# A minibinder for 2-C-methyl-D-erythritol 2,4-cyclodiphosphate synthase

A loop proline, lying between two glutamates in the sequence, is the landmark of this site on 2-C-methyl-D-erythritol 2,4-cyclodiphosphate synthase from Thermodesulfobacteriota. Nearby are a lysine-bearing loop and a helix that offers both nonpolar and charged side chains. Every verdict on binding here comes from a prediction of the interface, with structures and outcomes alike computed rather than measured.

Target sequence: MNFKVSIGFDLHKLVPGRKLKLCGIEIPFEKGLLGHSDGDVGLHALIDAMLSASGLPDIGTIFSDKDPQYKDIDSIKLLEKTLELVEKKGFKISQIDLTFICDKPKLSPFYEKMKNLLSEKLKIDPSNIGIKAKTTEGLMESLQIEAIACFCLVVLTK

Starting 85-residue binder: MSIIEKPKKDMLSRKVKDDEGKEVKVFAFYDKKYNEVGINVEKEGKWDGKIISFEKFKKIAKEAEDKDEDEAMEYVLYKLMKEVL

A model of the two together, with the target as the first chain:
């Protein structure tokens, strides 16, 4: 058994006038994440980890902000393309662990739906998908920062 | 009847009062792909949420069928708040 482990990361500003999408799920909220695509920081961190563990260029290189085919694209489509590349390298996904840094809104009511969608798209059991969130304990508010970040750990097997 | 049978928008939002008279922001999103309604609420700076079926949403909306559109919206979002809080 050969396996690869990698971490991905992404961070986006919260802005008015955008939908808040996390792990392919729309969260009802007054702001959303700013990005060239739909700004889904959870999927972007996951994609970044999958690419790195496969020895592929990072998300910004493969899905360039300068390429108009990716403007406002649903990040689920980017995830699907990434899975194809990972599978062409002969890898399978064994484990995923997502850690959000998110002061608001509370994300835990939506974890089950996020896990079910990821399980469907990546064809892995939900028990192999971890999702959790941490706050900054008021630090972002003190610094007048509104953002959501995500770290993702991925385990691939060959 | 638009709120009862078909939401006019994918996301609805309104400030309502809870049973103690405190202000609560309520957001609701109809996810057509899964036929579900996502609910998010903010009270005194704290957030919480829940997902309910569209069937449960329709039952709540039906309770307001005899109200005008503004009264129906207020009633429905108050009831959605009660699903969470």
């Amino acid at each position: 058994m050969n396996f690869k482990v990698s971490i991905g990361f992404d961070l986006h500003k919260l802005v008015p006038g955008r939908k808040l999408k996390l792990c392919g799920i729309e969260i009802p909220f007054e702001k959303g994440l700013l990005g060239h695509s739909d700004g889904d920081v959870g999927l972007h961190a996951l994609i970044d980890a999958m690419l790195s563990a496969s020895g592929l260029p990072d998300i910004g290189t493969i899905f360039s902000d300068k390429d108009p085919q990716y403007k406002d694209i649903d990040s689920i489509k980017l995830l699907e393309k990434t899975l194809e590349l990972v599978e062409k390298k002969g890898f399978k996904i064994s484990q995923i662990d997502l850690t959000f840094i998110c002061d608001k809104p509370k994300l835990s009511p939506f974890y089950e739906k996020m896990k079910n969608l990821l399980s469907e798209k990546l064809k892995i059991d939900p028990s192999n998908i971890g999702i959790k969130a941490k706050t900054t304990e008021g630090l972002m508010e003190s610094l007048q920062i509104e953002a959501i970040a995500c770290f993702c750990l991925v385990v691939l097997t060959k | 009847m638009s709120i009862i049978e078909k939401p006019k928008k994918d996301m609805l939002s309104r400030k309502v009062k809870d049973d103690e008279g405190k202000e609560v922001k309520v957001f609701a999103f109809y996810d057509k792909k899964y036929n579900e309604v996502g609910i998010n609420v903010e009270k005194e700076g704290k957030w919480d949420g829940k997902i309910i079926s569209f069937e449960k949403f329709k039952k709540i909306a039906k309770e307001a069928e005899d109200k005008d559109e503004d009264e129906a919206m207020e009633y429905v979002l108050y009831k959605l708040m009660k699903e969470v809080l």

Mutations always refer to the binder. Each design is made from, and compared with, the template, meaning the highest-ranked sequence up to that point.

## The target's lysines and helix face

Design 1 combines D31S, W47Y and D48S, and ranks far worse. In the template, D31 on strand 2 forms a salt bridge with target K113. On strand 4, D48 pairs with target K106, while W47 rests against target F29, K104 and P105. The variant cannot be placed reliably on the target. Losing the acids while shrinking the aromatic ring is a plausible cause, but the effects cannot be separated.

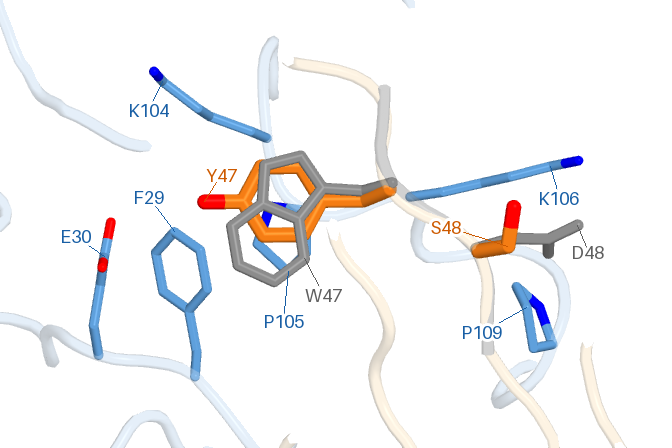
W47Y and D48S, laid onto the template's pose near target F29, K104, P105 and K106, with old side chains gray, new ones orange and target residues blue. Throughout, dashed lines are the polar contacts of just the one model drawn; some don't hold up in repeat predictions, and the text doesn't count them.

With E36D alone, design 2 raises predicted affinity. Either acid at this strand 3 position bridges to target K113, and the binder's loop residue Y34 now also reaches target L117. The shorter side chain may let that loop settle closer to the helix. This design becomes the template.

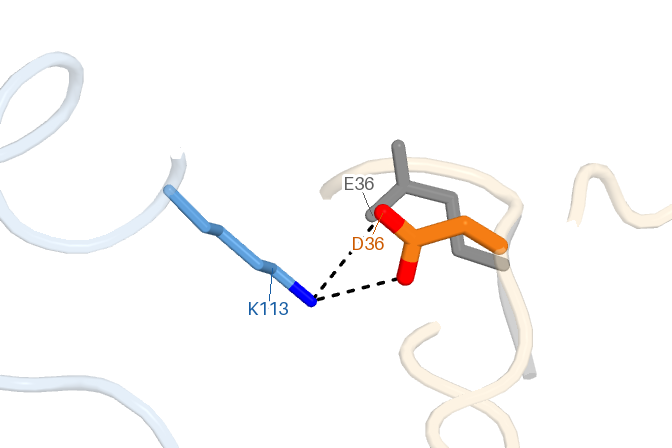
E36D beside target K113.

Design 3 carries I51Y on strand 4, and computed binding goes down. Tyrosine touches target F110 and K113 just as isoleucine does, but binder Y34 loses target L117. The larger ring may disturb the neighboring packing in this template.

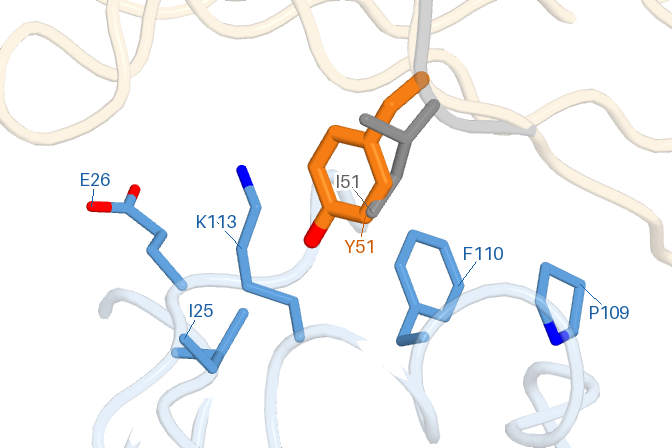
I51Y with target I25, P109, F110 and K113.

## The proline loop

K25P, D31V and G38Y together make design 4, which ranks far worse. No dependable complex is predicted. The mutations remove the charges that pair binder K25 with target E30 and binder D31 with target K113. Proline also tends to disrupt a strand such as strand 2, and tyrosine may not fit on strand 3 where G38 grazes target P28 and F110. Any of these could contribute.

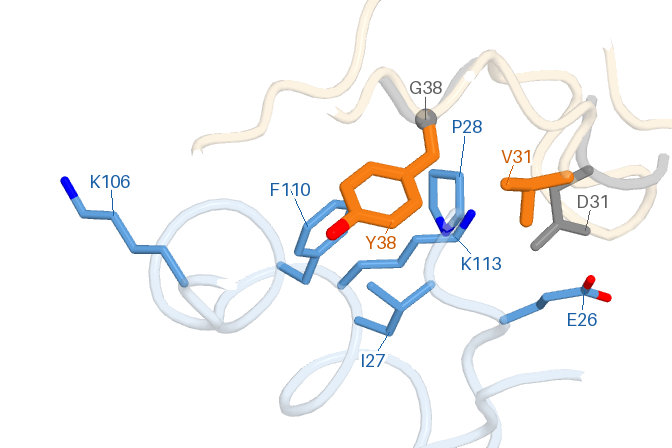
G38Y and D31V, laid onto the template's pose near target E26, P28, F110 and K113.

For design 5, with M11L, D36E and K82A, predicted affinity falls sharply. The loop methionine lies against target P28 and F29, whereas leucine reaches only P28. Restoring glutamate at 36 keeps the bridge to target K113, but binder Y34 again loses target L117. Position 82, in helix 3, has no lasting contact either way. The reversal fits design 2, although it need not account for the whole drop.

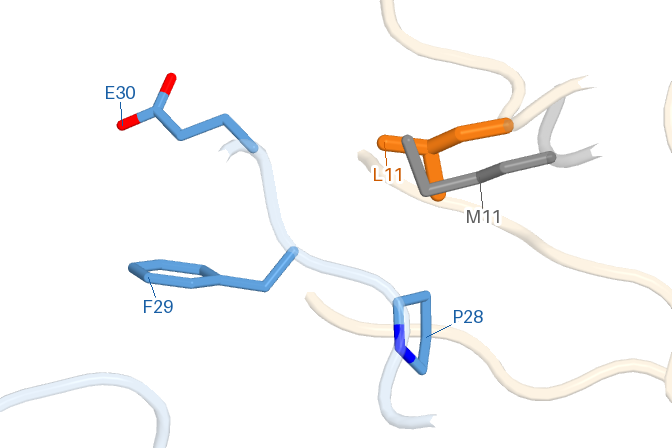
M11L next to target P28, F29 and E30.

Design 6 introduces F29L on strand 2 and ranks about level with the template. Leucine covers target E26 and P28 as phenylalanine does, so a ring seems unnecessary here. Binder Y34 loses target L117 in this model too, which shows that this contact alone does not decide the ranking.

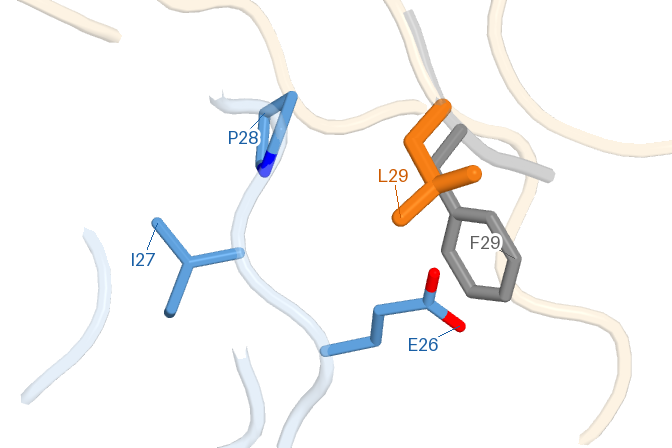
F29L over target E26, I27 and P28.

Computed binding goes up in design 7, which brings K15V, F27L and K46E. On strand 2, leucine keeps the phenylalanine's contacts with target P28 and F29 but not E30. Positions 15 and 46, on strands 1 and 4, stay clear of the target. The contacts do not explain the gain, though replacing lysines could suit a site with lysines of its own. All three mutations enter the template.

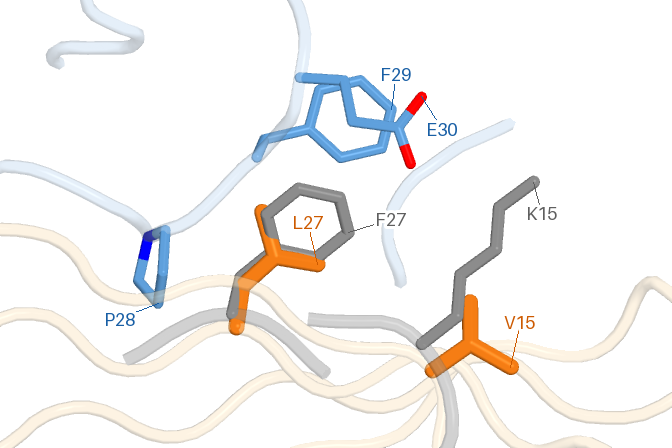
F27L and K15V, shown with target P28, F29 and E30.

## The binder loop facing the helix

Design 8 adds P7L, Y34F and E55S, and ranks better. Like tyrosine, F34 lies against target K113 and L117, and it also reaches target I25. A ring without the hydroxyl may sit more easily among these nonpolar groups. Positions 7 and 55, in helices 1 and 2, do not engage the target but could affect the fold, so the credit belongs to the set. This is the new template.

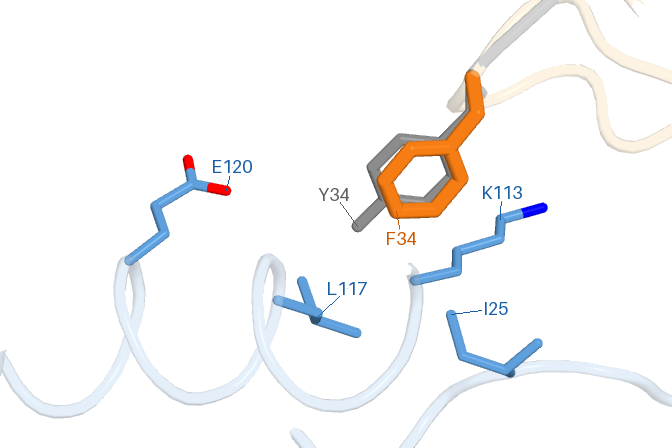
Y34F among target I25, K113, L117 and E120.

K25H, K33Y and G45D leave predicted affinity essentially unchanged in design 9. Histidine gives up the lysine's salt bridge and only brushes target E30. In the binder's loops, Y33 goes beyond the lysine's glancing contact with target G24, touching target L117 and hydrogen bonding to target E120, while D45 turns a marginal contact with target K104 into a salt bridge. Binder D31 also presses closer against target K113. Gains and losses may cancel, and the template stays.

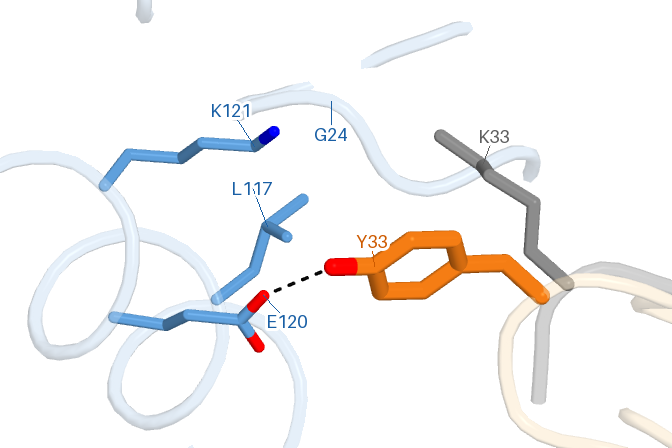
K33Y near target G24, L117, E120 and K121.

Design 10, with S13D, K33R and F34I, ranks far worse. The model finds no convincing placement for it. In the template, S13 on strand 1 skims target E30, so an aspartate there could be repelled. Arginine keeps the charge at 33, near target G24, while isoleucine may be too short to span target I25, K113 and L117 as F34 does. Neither explanation is tested separately.

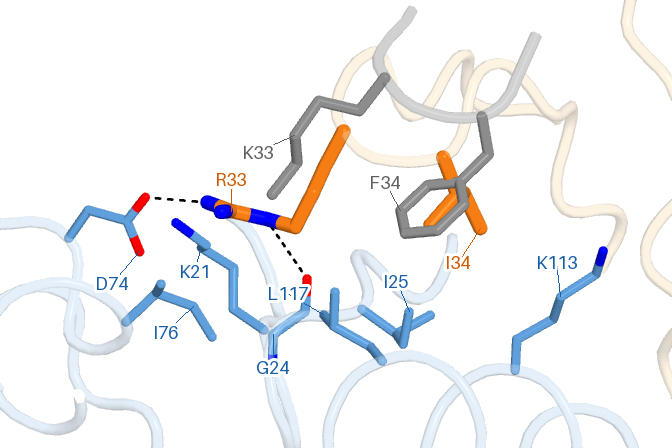
K33R and F34I near target G24, I25, K113 and L117.

## Across the binder's sheet

Design 11 makes L27Y, F34L and D48N, and computed binding drops steeply. Binder L27 touches target P28, F29 and E30 in the current template, and tyrosine gains a hydrogen bond to E30 but loses F29. L34 keeps only target K113, leaving I25 and L117 behind. N48 reduces the salt bridge with target K106 to a hydrogen bond. The new polar contact apparently cannot make up for the lost packing and charge pairing.

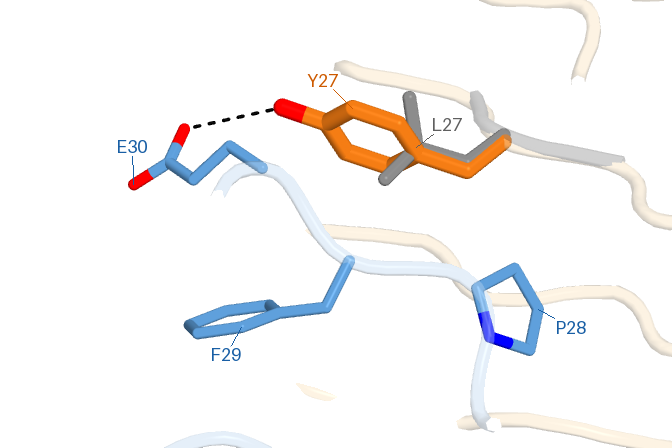
L27Y against target P28, F29 and E30.

Predicted affinity falls a long way with L27R, F29K and D31E, all on strand 2, in design 12. R27 bridges to target E30 but loses target F29, and K29 adds a bridge to target E26 while keeping the old packing. E31 still pairs with target K113 and now touches target I25 and E26, hydrogen bonding to the E26 backbone but approaching its negative charge. Binder M11 gains target E30. Meanwhile, binder N40 no longer lies against target P28, and binder D48 loses its bridge to target K106. The new charge pairs may come at the price of a shifted sheet.

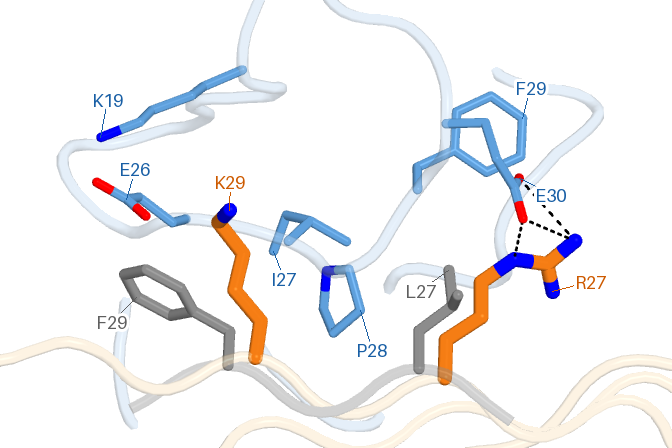
L27R and F29K along target E26, P28, F29 and E30.

F34Y, N40S and I51F put design 13 far below the template in rank. Y34 retains only target K113. On strand 3, serine preserves the asparagine's hydrogen bond to the target P28 backbone and its contact with that residue, but no longer reaches target F110. F51 meets target F110 and K113, as isoleucine does. Thinner coverage of the target's nonpolar residues is a likely contributor.

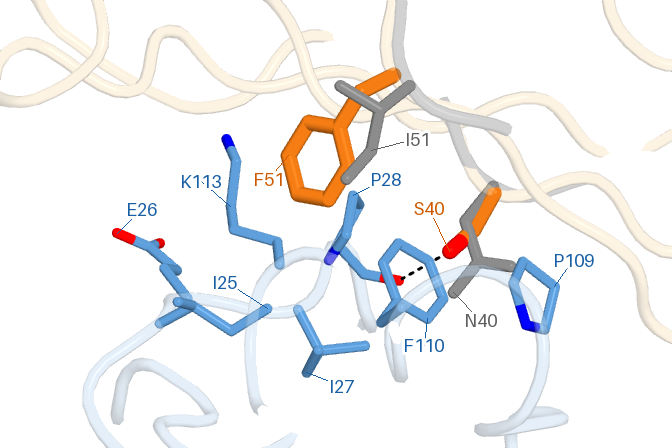
N40S and I51F with target P28, P109, F110 and K113.

Design 14 changes only D48Y, and computed binding goes down. Aspartate both lies against target K106 and pairs with its charge, while tyrosine makes no lasting contact with the target. This is direct support for an acid at this spot on strand 4.

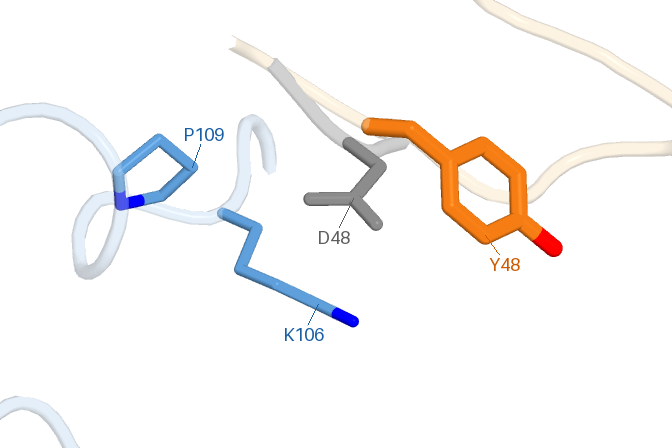
D48Y near target K106 and P109.

With F29R, design 15 ranks about the same as the template. Arginine still covers target E26 and P28, and it also touches target K19, which brings like charges together. As with leucine in design 6, the side chain's carbon portion seems enough to stand in for the ring.

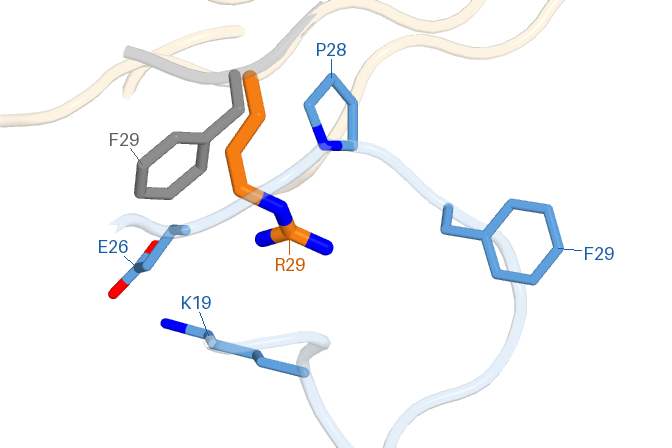
F29R with target K19, E26, P28 and F29.

Design 16 combines L27F, F29L and I51Y, and predicted affinity holds about steady. F27 keeps target P28 and E30 but loses target F29, while L29 and Y51 retain their predecessors' partners. Since I51Y ranks worse on its own in design 3, its cost appears to depend on the surrounding residues.

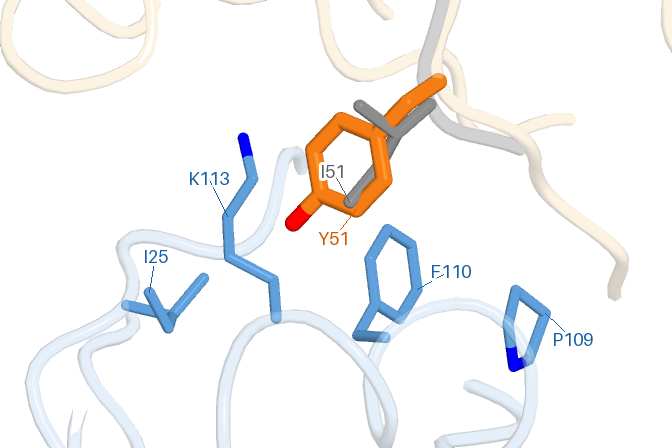
I51Y facing target I25, P109, F110 and K113.

## The complete interface

Design 8 is the best overall. It carries P7L, K15V, F27L, Y34F, E36D, K46E and E55S, ranks far better than the starting binder, and has a confidently predicted interface.

Final binder: MSIIEKLKKDMLSRVVKDDEGKEVKVLAFYDKKFNDVGINVEKEGEWDGKIISFSKFKKIAKEAEDKDEDEAMEYVLYKLMKEVL

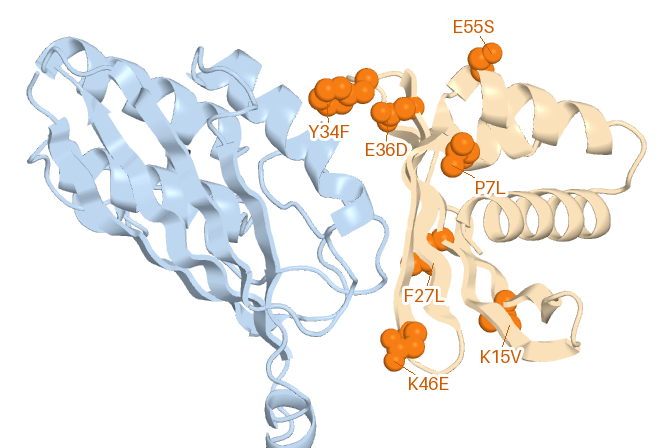
The whole final complex, with the target pale blue, the binder pale orange and side chains that differ from the start as orange spheres.

## What this target wants from a binder

The predictions favor nonpolar cover for the target's proline loop and helix, with charge pairs around it. Binder M11, L27 and F29 surround target P28, and N40 bonds to its backbone while reaching target F110. Position 29 is permissive, accepting leucine or arginine. Binder F34 spans target I25, K113 and L117, I51 meets target F110 and K113, and W47 covers target F29, K104 and P105. Many of these preferences rest on combined mutations and are correspondingly less certain.

The target's lysines call for acids: binder D31 and D36 for K113, and D48 for K106. Single mutations support aspartate over glutamate at 36 and over tyrosine at 48. Binder K25 pairs with target E30, though that bridge appears replaceable.

The predictions argue against removing those acids, putting an aliphatic residue at 34, or trading existing packing for extra polar contacts. An aromatic residue at 51 shows no advantage over isoleucine.